# Shaping a nanobody against a Sphingomicrobium OmpA family protein

The target is an OmpA family protein from Sphingomicrobium, possibly just one domain of it. The site is a helix face and the loops beside it. All structures here are modeled, and every verdict on binding is a prediction drawn from those models.

Target sequence: MIATLMVGAALAAQNVTAANEPVRCADDRIVETPERCLEPDPAPGPYMVFFRWGGSVIDRDGAAILDQVVAVLNSQEVPYRLVLRGFSDRSGPAGVNKRIAQERATLVRAQLAARGVPSGSIILEKAGGEEDPLVETADGVREAQNRRVEILFDRID

Starting nanobody: QVQLQESGGGLVQAGGSLRLSCTTSGLIDLIKLISWFRQAPGEEREFVGAIRGSDGTTDYADSVKGRFTISRDNAKNTFYLQMNSLKTEDTAVYYCAALSPLPEDGGSYYLYWGQGTQVTVSS

Computed backbone of the complex, before any changes:
């Protein structure tokens, strides 16, 4: 009785296998342990706004992304700020590409500010220009996916 | 299309005050945001402050909070940057920028820039 139950209890304490199974939190997150349910959610995003070649204009699709960014920012229980990184493709001179990347990021900042995001919640990082492509290309190549502003949520601790 | 012209720059001693003006052409009600930026020689353009067109809410960079104030005069189509307690570090070309829709494009927004006005703060 006791030795068999002790082996069974050791095998039932190997319901430690069940304790090793992922845990579903009340917010539907799947985590390794119940204690992880008390940790904050991962940061939202990143989000991206894309641009036409040579342009710094936000169209309807870009505006819709910014509306979503603001809605997500306002829904967070913990404070975030937005970090903006402007980029270009490699189709022009590097100095021109750096200037365009800065203009794109400044436009996105203005659009976020017009939507009510305080200036202290928006950080413009040094523009990457063509140096940090989303899609690798040779010099001189146009690539729509590299003409962008990235919007990252940075947790304020 | 929106055209912007800054004025009111000049030479002033540290501790002094200046008021910059940004006069707009076109309908001021279409402007979503007016921002002030500044750029010192050899430095990147720096955000100073902004006023939201929809409700007049203002916001400022930490370096100028409490010293600079943005206001508007709708009758004159003009935005102001009142700069008090000026420091030599405030020496720069100051630009206003307007975020406004392009009427012909329907859904696109442009950031229009003024020509800039020089502010020099001497010790």
């Amino acid at each position: 009785m006791i030795a068999t139950l002790m082996v069974g209890a050791a095998l039932a304490a190997q319901n430690v296998t069940a304790a090793n199974e992922p845990v579903r939190c009340a917010d539907d997150r799947i985590v390794e342990t119940p204690e992880r349910c008390l940790e904050p959610d991962p940061a939202p995003g990143p989000y991206m706004v894309f641009f036409r070649w040579g342009g710094s204009v936000i169209d309807r699709d870009g505006a819709a992304i910014l509306d979503q960014v603001v809605a997500v920012l306002n829904s967070q229980e913990v404070p975030y700020r937005l970090v903006l990184r402007g980029f270009s493709d490699r189709s022009g001179p590097a100095g021109v590409n750096k200037r365009i990347a800065q203009e794109r990021a400044t436009l996105v900042r203005a659009q976020l500010a017009a939507r009510g995001v305080p200036s202290g919640s928006i950080i413009l990082e040094k523009a990457g220009g063509e140096e940090d492509p989303l899609v690798e290309t040779a010099d001189g190549v146009r690539e729509a996916q590299n003409r962008r502003v990235e919007i990252l949520f940075d947790r304020i601790d | 299309q929106v055209q912007l012209q800054e004025s009111g720059g000049g030479l002033v001693q540290a501790g002094g005050s200046l008021r910059l003006s940004c006069t707009t052409s076109g309908l001021i009600d279409l402007i979503k945001l007016i921002s002030w930026f500044r750029q010192a020689p050899g430095e990147e353009r720096e955000f100073v402050g902004a006023i939201r067109g929809s409700d007049g809410t203002t916001d400022y960079a930490d370096s100028v909070k409490g010293r600079f104030t943005i206001s508007r005069d709708n009758a004159k189509n003009t935005f102001y940057l009142q700069m008090n307690s000026l420091k030599t570090e405030d020496t720069a070309v100051y630009y206003c920028a307007a975020l406004s829709p392009l009427p012909e494009d329907g859904g696109s927004y442009y950031l229009y820039w003024g020509q800039g006005t020089q502010v020099t703060v001497s010790s």

Numbering runs sequentially along each chain and follows no antibody scheme. At the start, the nanobody's Leu33, Phe37, Phe47, Arg52, Leu99, Leu111 and Trp113 lie against the target helix from Thr106 to Ala114. Its CDR2 hydrogen-bonds to target Ser119, while CDR3 reaches target Val57 and Ile58. Each mutant is compared with the parent, the best design so far.

## The helix face and the neighboring loop

What does Leu99→Ile + Tyr109→Ser do in CDR3? Predicted binding is much weaker. In the parent, Leu99 packs against target Ala110 and Gln111, while Tyr109 touches Gln111 and shares a backbone hydrogen bond with Ile58. The mutant has no reliable pose. Isoleucine's earlier branch or the loss of the ring could disturb this packing, but their effects cannot be separated.

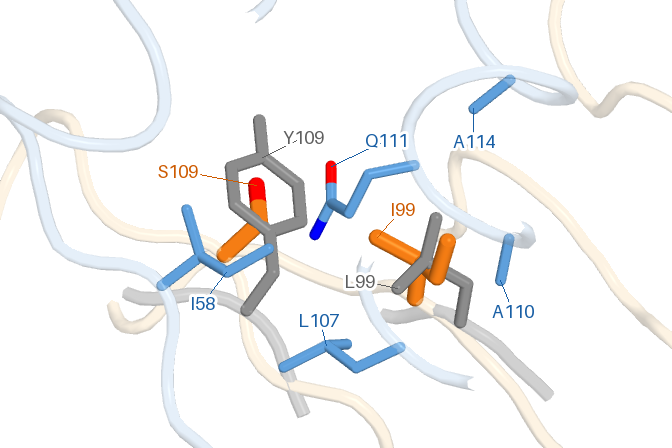
Leu99→Ile + Tyr109→Ser near target Ile58, Ala110 and Gln111, with old side chains gray, new ones orange and target residues blue. Here and below, any dashes link polar atoms that lie close in one sampled model; the text counts only contacts that most of the models share.

How does Arg52→Lys fare in CDR2? It underperforms badly in silico. Arg52 rests against target Ala114, and with lysine the model finds no convincing placement. Both residues are positive, so arginine's reach or flat guanidinium group probably matters beyond its charge.

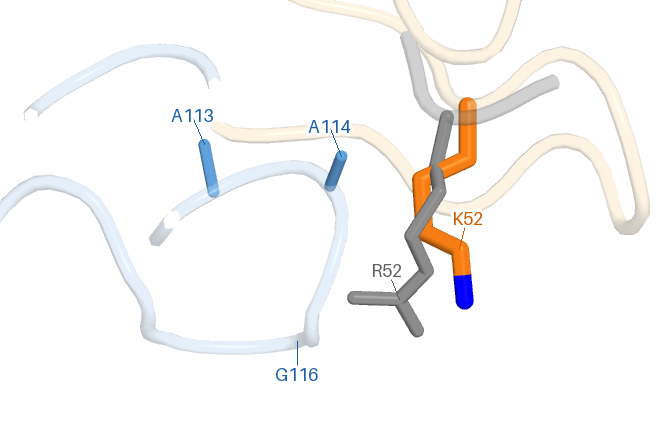
Arg52→Lys, laid onto the parent's pose, beside target Ala113, Ala114 and Gly116.

What follows from Tyr110→Trp in CDR3? Predicted binding weakens. The tyrosine packs against target Val57, whereas the tryptophan mutant's position is uncertain. The larger double ring may be awkward to fit here.

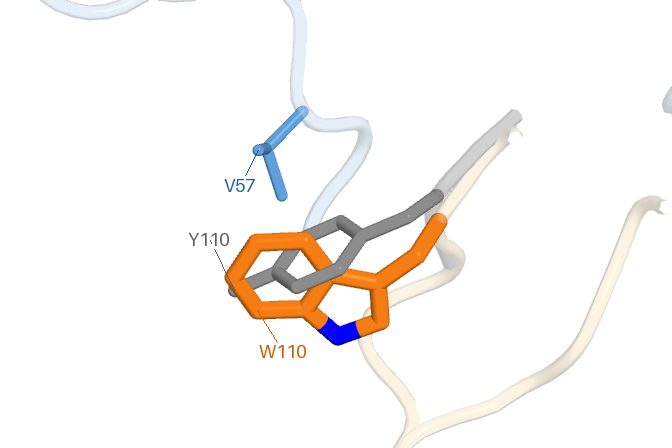
Tyr110→Trp next to target Val57.

What about Leu33→Gln + Arg52→Ser, in CDR1 and CDR2? Predicted binding falls sharply. Leu33 covers target Ala110, Ala113 and Ala114, and Arg52 also meets Ala114; the mutant cannot be placed with confidence. Alanine methyl groups offer polar side chains no hydrogen bonds, a plausible problem, though neither mutation is tested alone.

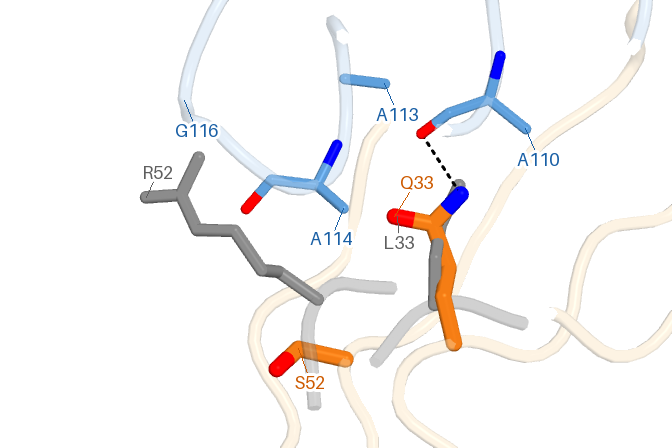
Leu33→Gln + Arg52→Ser facing target Ala110, Ala113 and Ala114.

Where does Arg52→Asp lead? The mutant falls far behind the parent in silico, with no dependable pose to replace the contact at target Ala114. Aspartate is short and negative, but since lysine also fares poorly, charge reversal is unlikely to be the whole explanation.

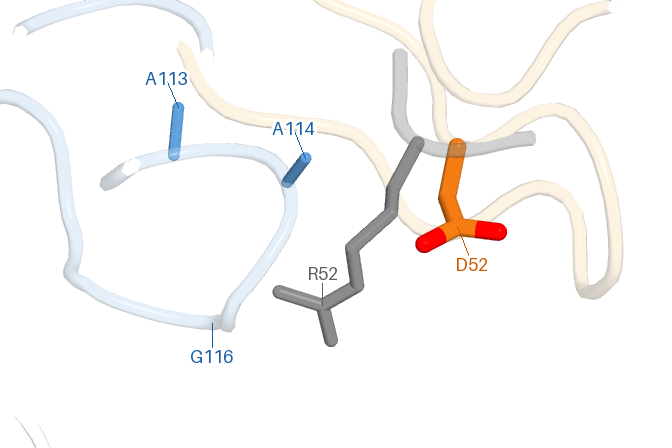
Arg52→Asp near target Ala113, Ala114 and Gly116.

What comes of Tyr109→Phe in CDR3? It outperforms the parent in silico and becomes the new parent. Phenylalanine keeps both the backbone hydrogen bond to target Ile58 and the packing on Gln111. The hydroxyl appears dispensable, although these unchanged contacts do not explain the gain.

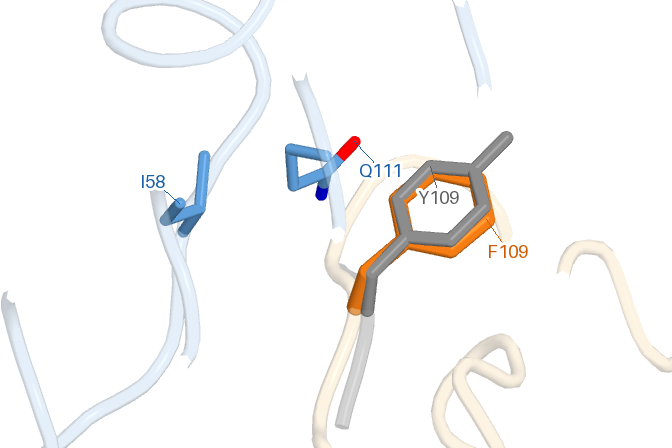
Tyr109→Phe with target Ile58 and Gln111.

How does the new parent respond to Arg52→Gly? Predicted binding is far weaker, and no trustworthy pose emerges. Glycine removes the side chain that meets target Ala114 and adds flexibility to CDR2. Together with the earlier substitutions, this suggests a need for arginine's particular shape.

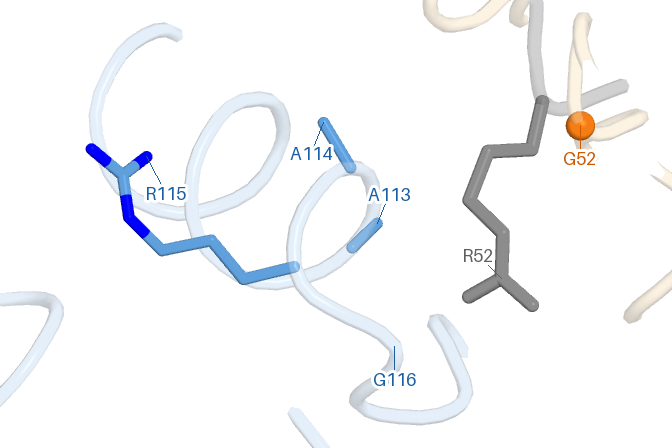
Arg52→Gly beside target Ala113, Ala114, Arg115 and Gly116.

## Position 110 and its surroundings

What happens with Tyr110→Arg? Predicted binding is stronger, and Arg110 is carried forward. In this parent the tyrosine only grazes target Ser56, Val57 and Leu107, and arginine does the same, while the nanobody's Phe109 stops packing on Gln111. The contacts therefore leave the gain unexplained. A positive charge might suit nearby target Glu103, but no steady salt bridge links them.

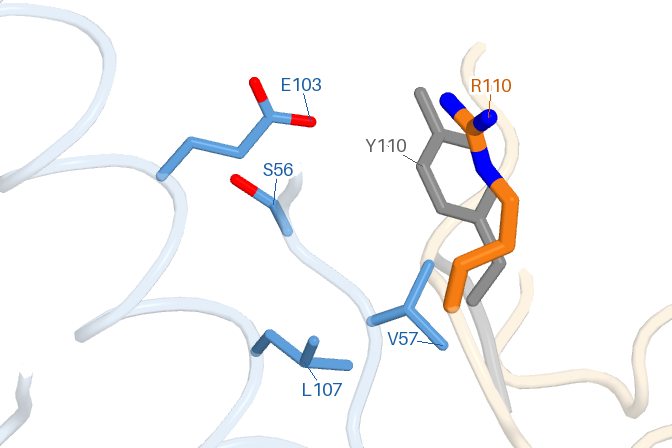
Tyr110→Arg among target Ser56, Val57, Glu103 and Leu107.

How does Arg110→Ile compare? It underperforms in silico. Isoleucine turns arginine's glancing contact with target Val57 into real packing, and the nanobody's Phe109 regains Gln111. More contact does not ensure a better prediction, and the lost charge may count for more.

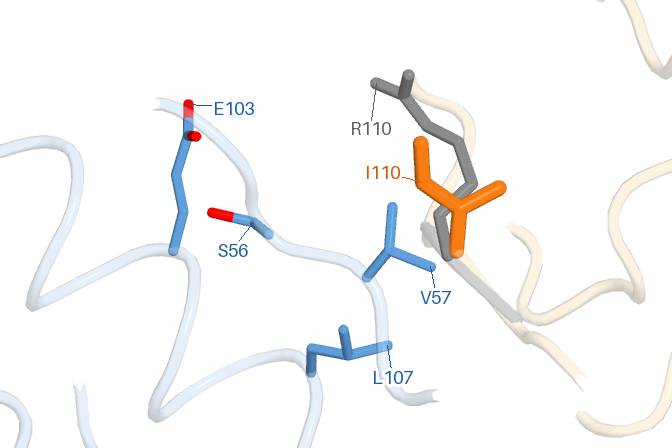
Arg110→Ile near target Ser56, Val57, Glu103 and Leu107.

What is the effect of Arg52→Pro + Arg110→Leu? Predicted binding is much weaker. Proline gives up the contact with target Ala114 and makes no other lasting one. Leucine brushes the same residues as Arg110, and the nanobody's Phe109 again packs on Gln111. Each arginine has been costly to replace alone, so both mutations may contribute.

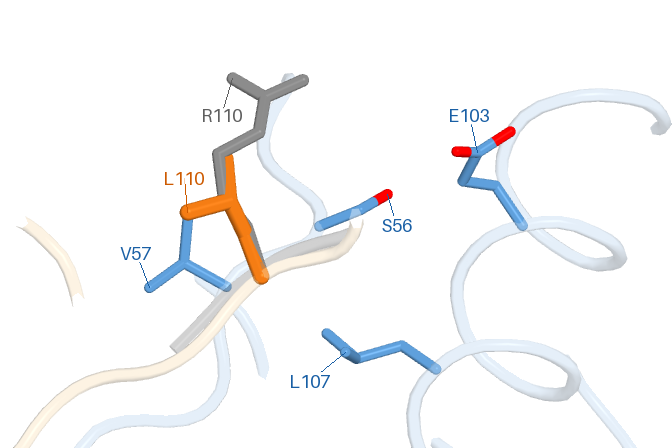
Arg110→Leu with target Ser56, Val57, Glu103 and Leu107.

And Glu104→Asp + Arg110→Glu, both in CDR3? This pair underperforms by a wide margin in silico. Neither acid at position 104 holds a steady target contact, while Glu110 packs on target Val57, which arginine only skims. Repulsion from target Glu103 would fit the pattern at position 110, but an indirect effect of Asp104 remains possible.

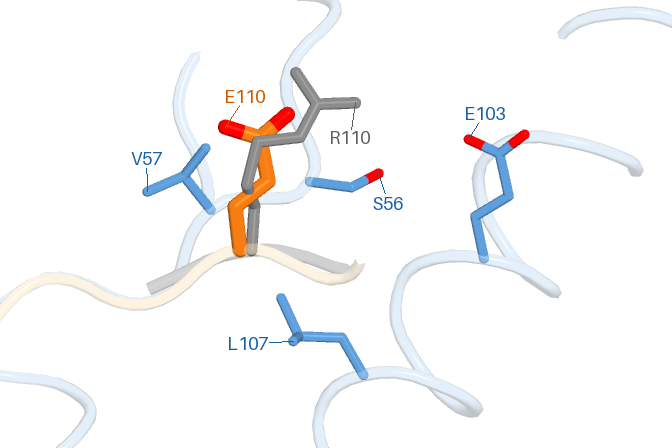
Arg110→Glu alongside target Ser56, Val57, Glu103 and Leu107.

## CDR3 from its base to its tip

What does Leu99→Asn do at the base of the loop? Predicted binding drops steeply. Leucine packs against target Ala110 and Gln111, while the asparagine mutant has no reliable placement. An amide is costly to bury without hydrogen-bond partners, so this spot probably favors a well-fitted nonpolar side chain.

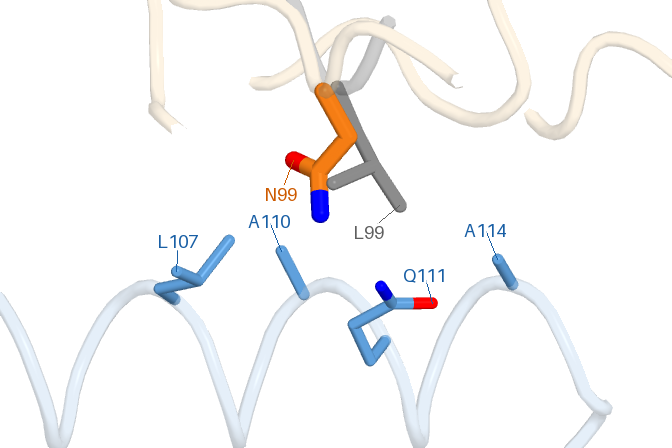
Leu99→Asn, laid onto the parent's pose, by target Leu107, Ala110, Gln111 and Ala114.

How does Ser108→Leu + Arg110→Trp turn out? It trails the parent by a long way in silico. The original serine lightly touches target Val57, Ile58 and Asp59, and the arginine skims Ser56, Val57 and Leu107; the mutant's pose is uncertain. Two bulky hydrophobic residues may crowd this loop. Tryptophan at 110 has already fared poorly, so leucine's share is unclear.

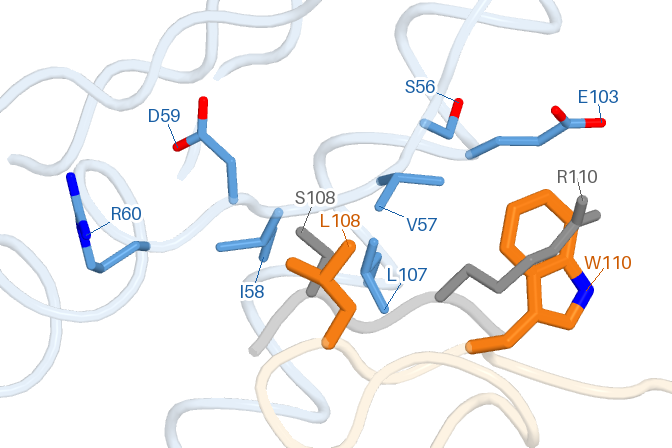
Ser108→Leu + Arg110→Trp along target Ser56 through Arg60, with Glu103 and Leu107.

What results from Gly106→Pro + Gly107→Asp? Predicted binding is stronger, making this mutant the parent. Gly107 only grazes target Ile58, Asp59 and Arg60, whereas Asp107 packs against Arg60 and forms a salt bridge with it. Position 106 has no steady target contact before or after. The charge pair is the likelier source of the gain, though proline could stiffen the loop.

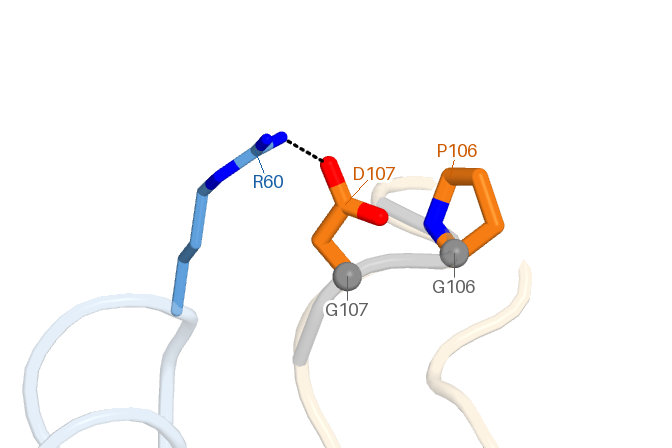
Gly106→Pro + Gly107→Asp near target Arg60.

What about Lys32→Tyr + Ser108→Tyr, in CDR1 and CDR3? The mutant underperforms heavily in silico. Lys32 hardly touches target Ala114, while Tyr32 packs on target Ala63 and hydrogen-bonds to Asp67. Ser108, now resting on target Asp59, gives way to a ring that also reaches the target's Arg52 and Val57. The nanobody's Leu111 gains target Ala110 as well. These added contacts do not account for the decline, and neither tyrosine can be singled out.

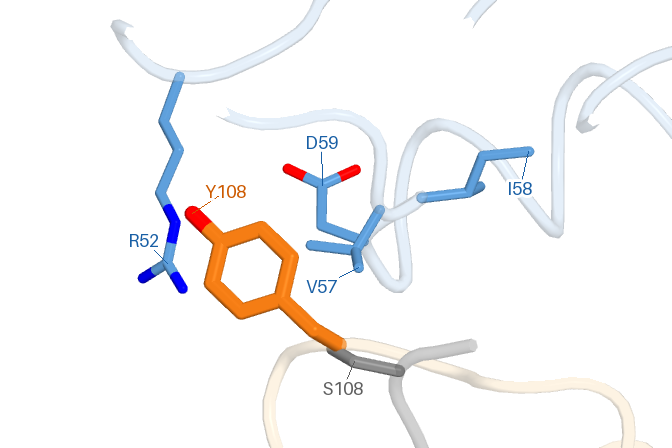
Ser108→Tyr beside target Arg52, Val57, Ile58 and Asp59.

What do the reversions Pro106→Gly + Phe109→Tyr do? Predicted binding is about the same, and the parent is kept. Position 106 still makes no steady contact, and either ring at 109 preserves the backbone hydrogen bond to target Ile58. This points to Asp107 as the more useful half of the earlier pair. Phenylalanine's advantage may depend on context, unless the two reversions offset each other.

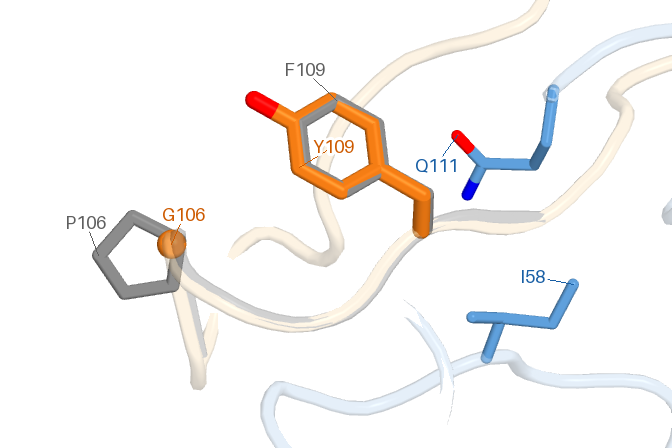
Pro106→Gly + Phe109→Tyr with target Ile58 and Gln111.

## The whole interface

The best design carries Gly106→Pro + Gly107→Asp + Tyr109→Phe + Tyr110→Arg. Its predicted binding is far stronger than the starting nanobody's, and its interface is modeled with confidence.

Final nanobody: QVQLQESGGGLVQAGGSLRLSCTTSGLIDLIKLISWFRQAPGEEREFVGAIRGSDGTTDYADSVKGRFTISRDNAKNTFYLQMNSLKTEDTAVYYCAALSPLPEDPDSFRLYWGQGTQVTVSS

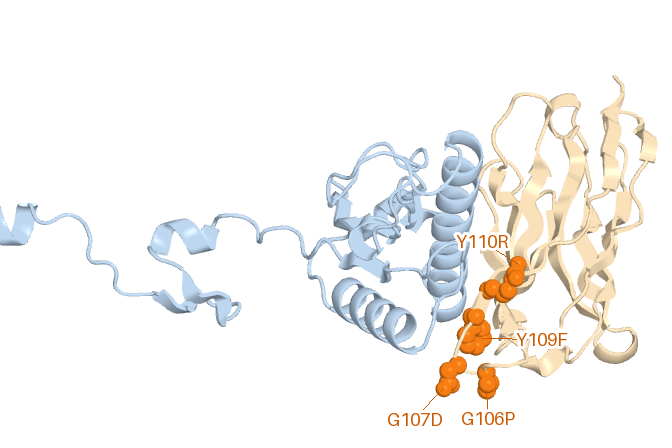
The final complex, with the target pale blue, the nanobody pale orange and side chains that differ from the start as orange spheres.

On the target helix, the predictions favor nonpolar cover: the nanobody's Leu33 and Leu99 over the patch around Ala110, with its Arg52 against Ala114. The nanobody's Phe37, Phe47, Leu111 and Trp113 extend the packing, its Asp59 hydrogen-bonds to target Ser119, and its Arg45 and Trp113 engage target Glu103. These supporting positions are never mutated, so their preferences are untested.

Along the target's Val57 to Arg60 stretch, the predictions favor a CDR3 with aspartate at 107 to pair with Arg60, an aromatic residue at 109 whose backbone bonds to Ile58, and arginine at 110. Position 106 appears tolerant of either glycine or proline. The models argue against replacing the nanobody's Arg52, even with lysine, putting asparagine at 99, or trading Arg110 for a hydrophobic residue. More tentatively, because the evidence comes from paired mutations, they discourage a polar residue at 33, bulk at 108 and an acid at 110.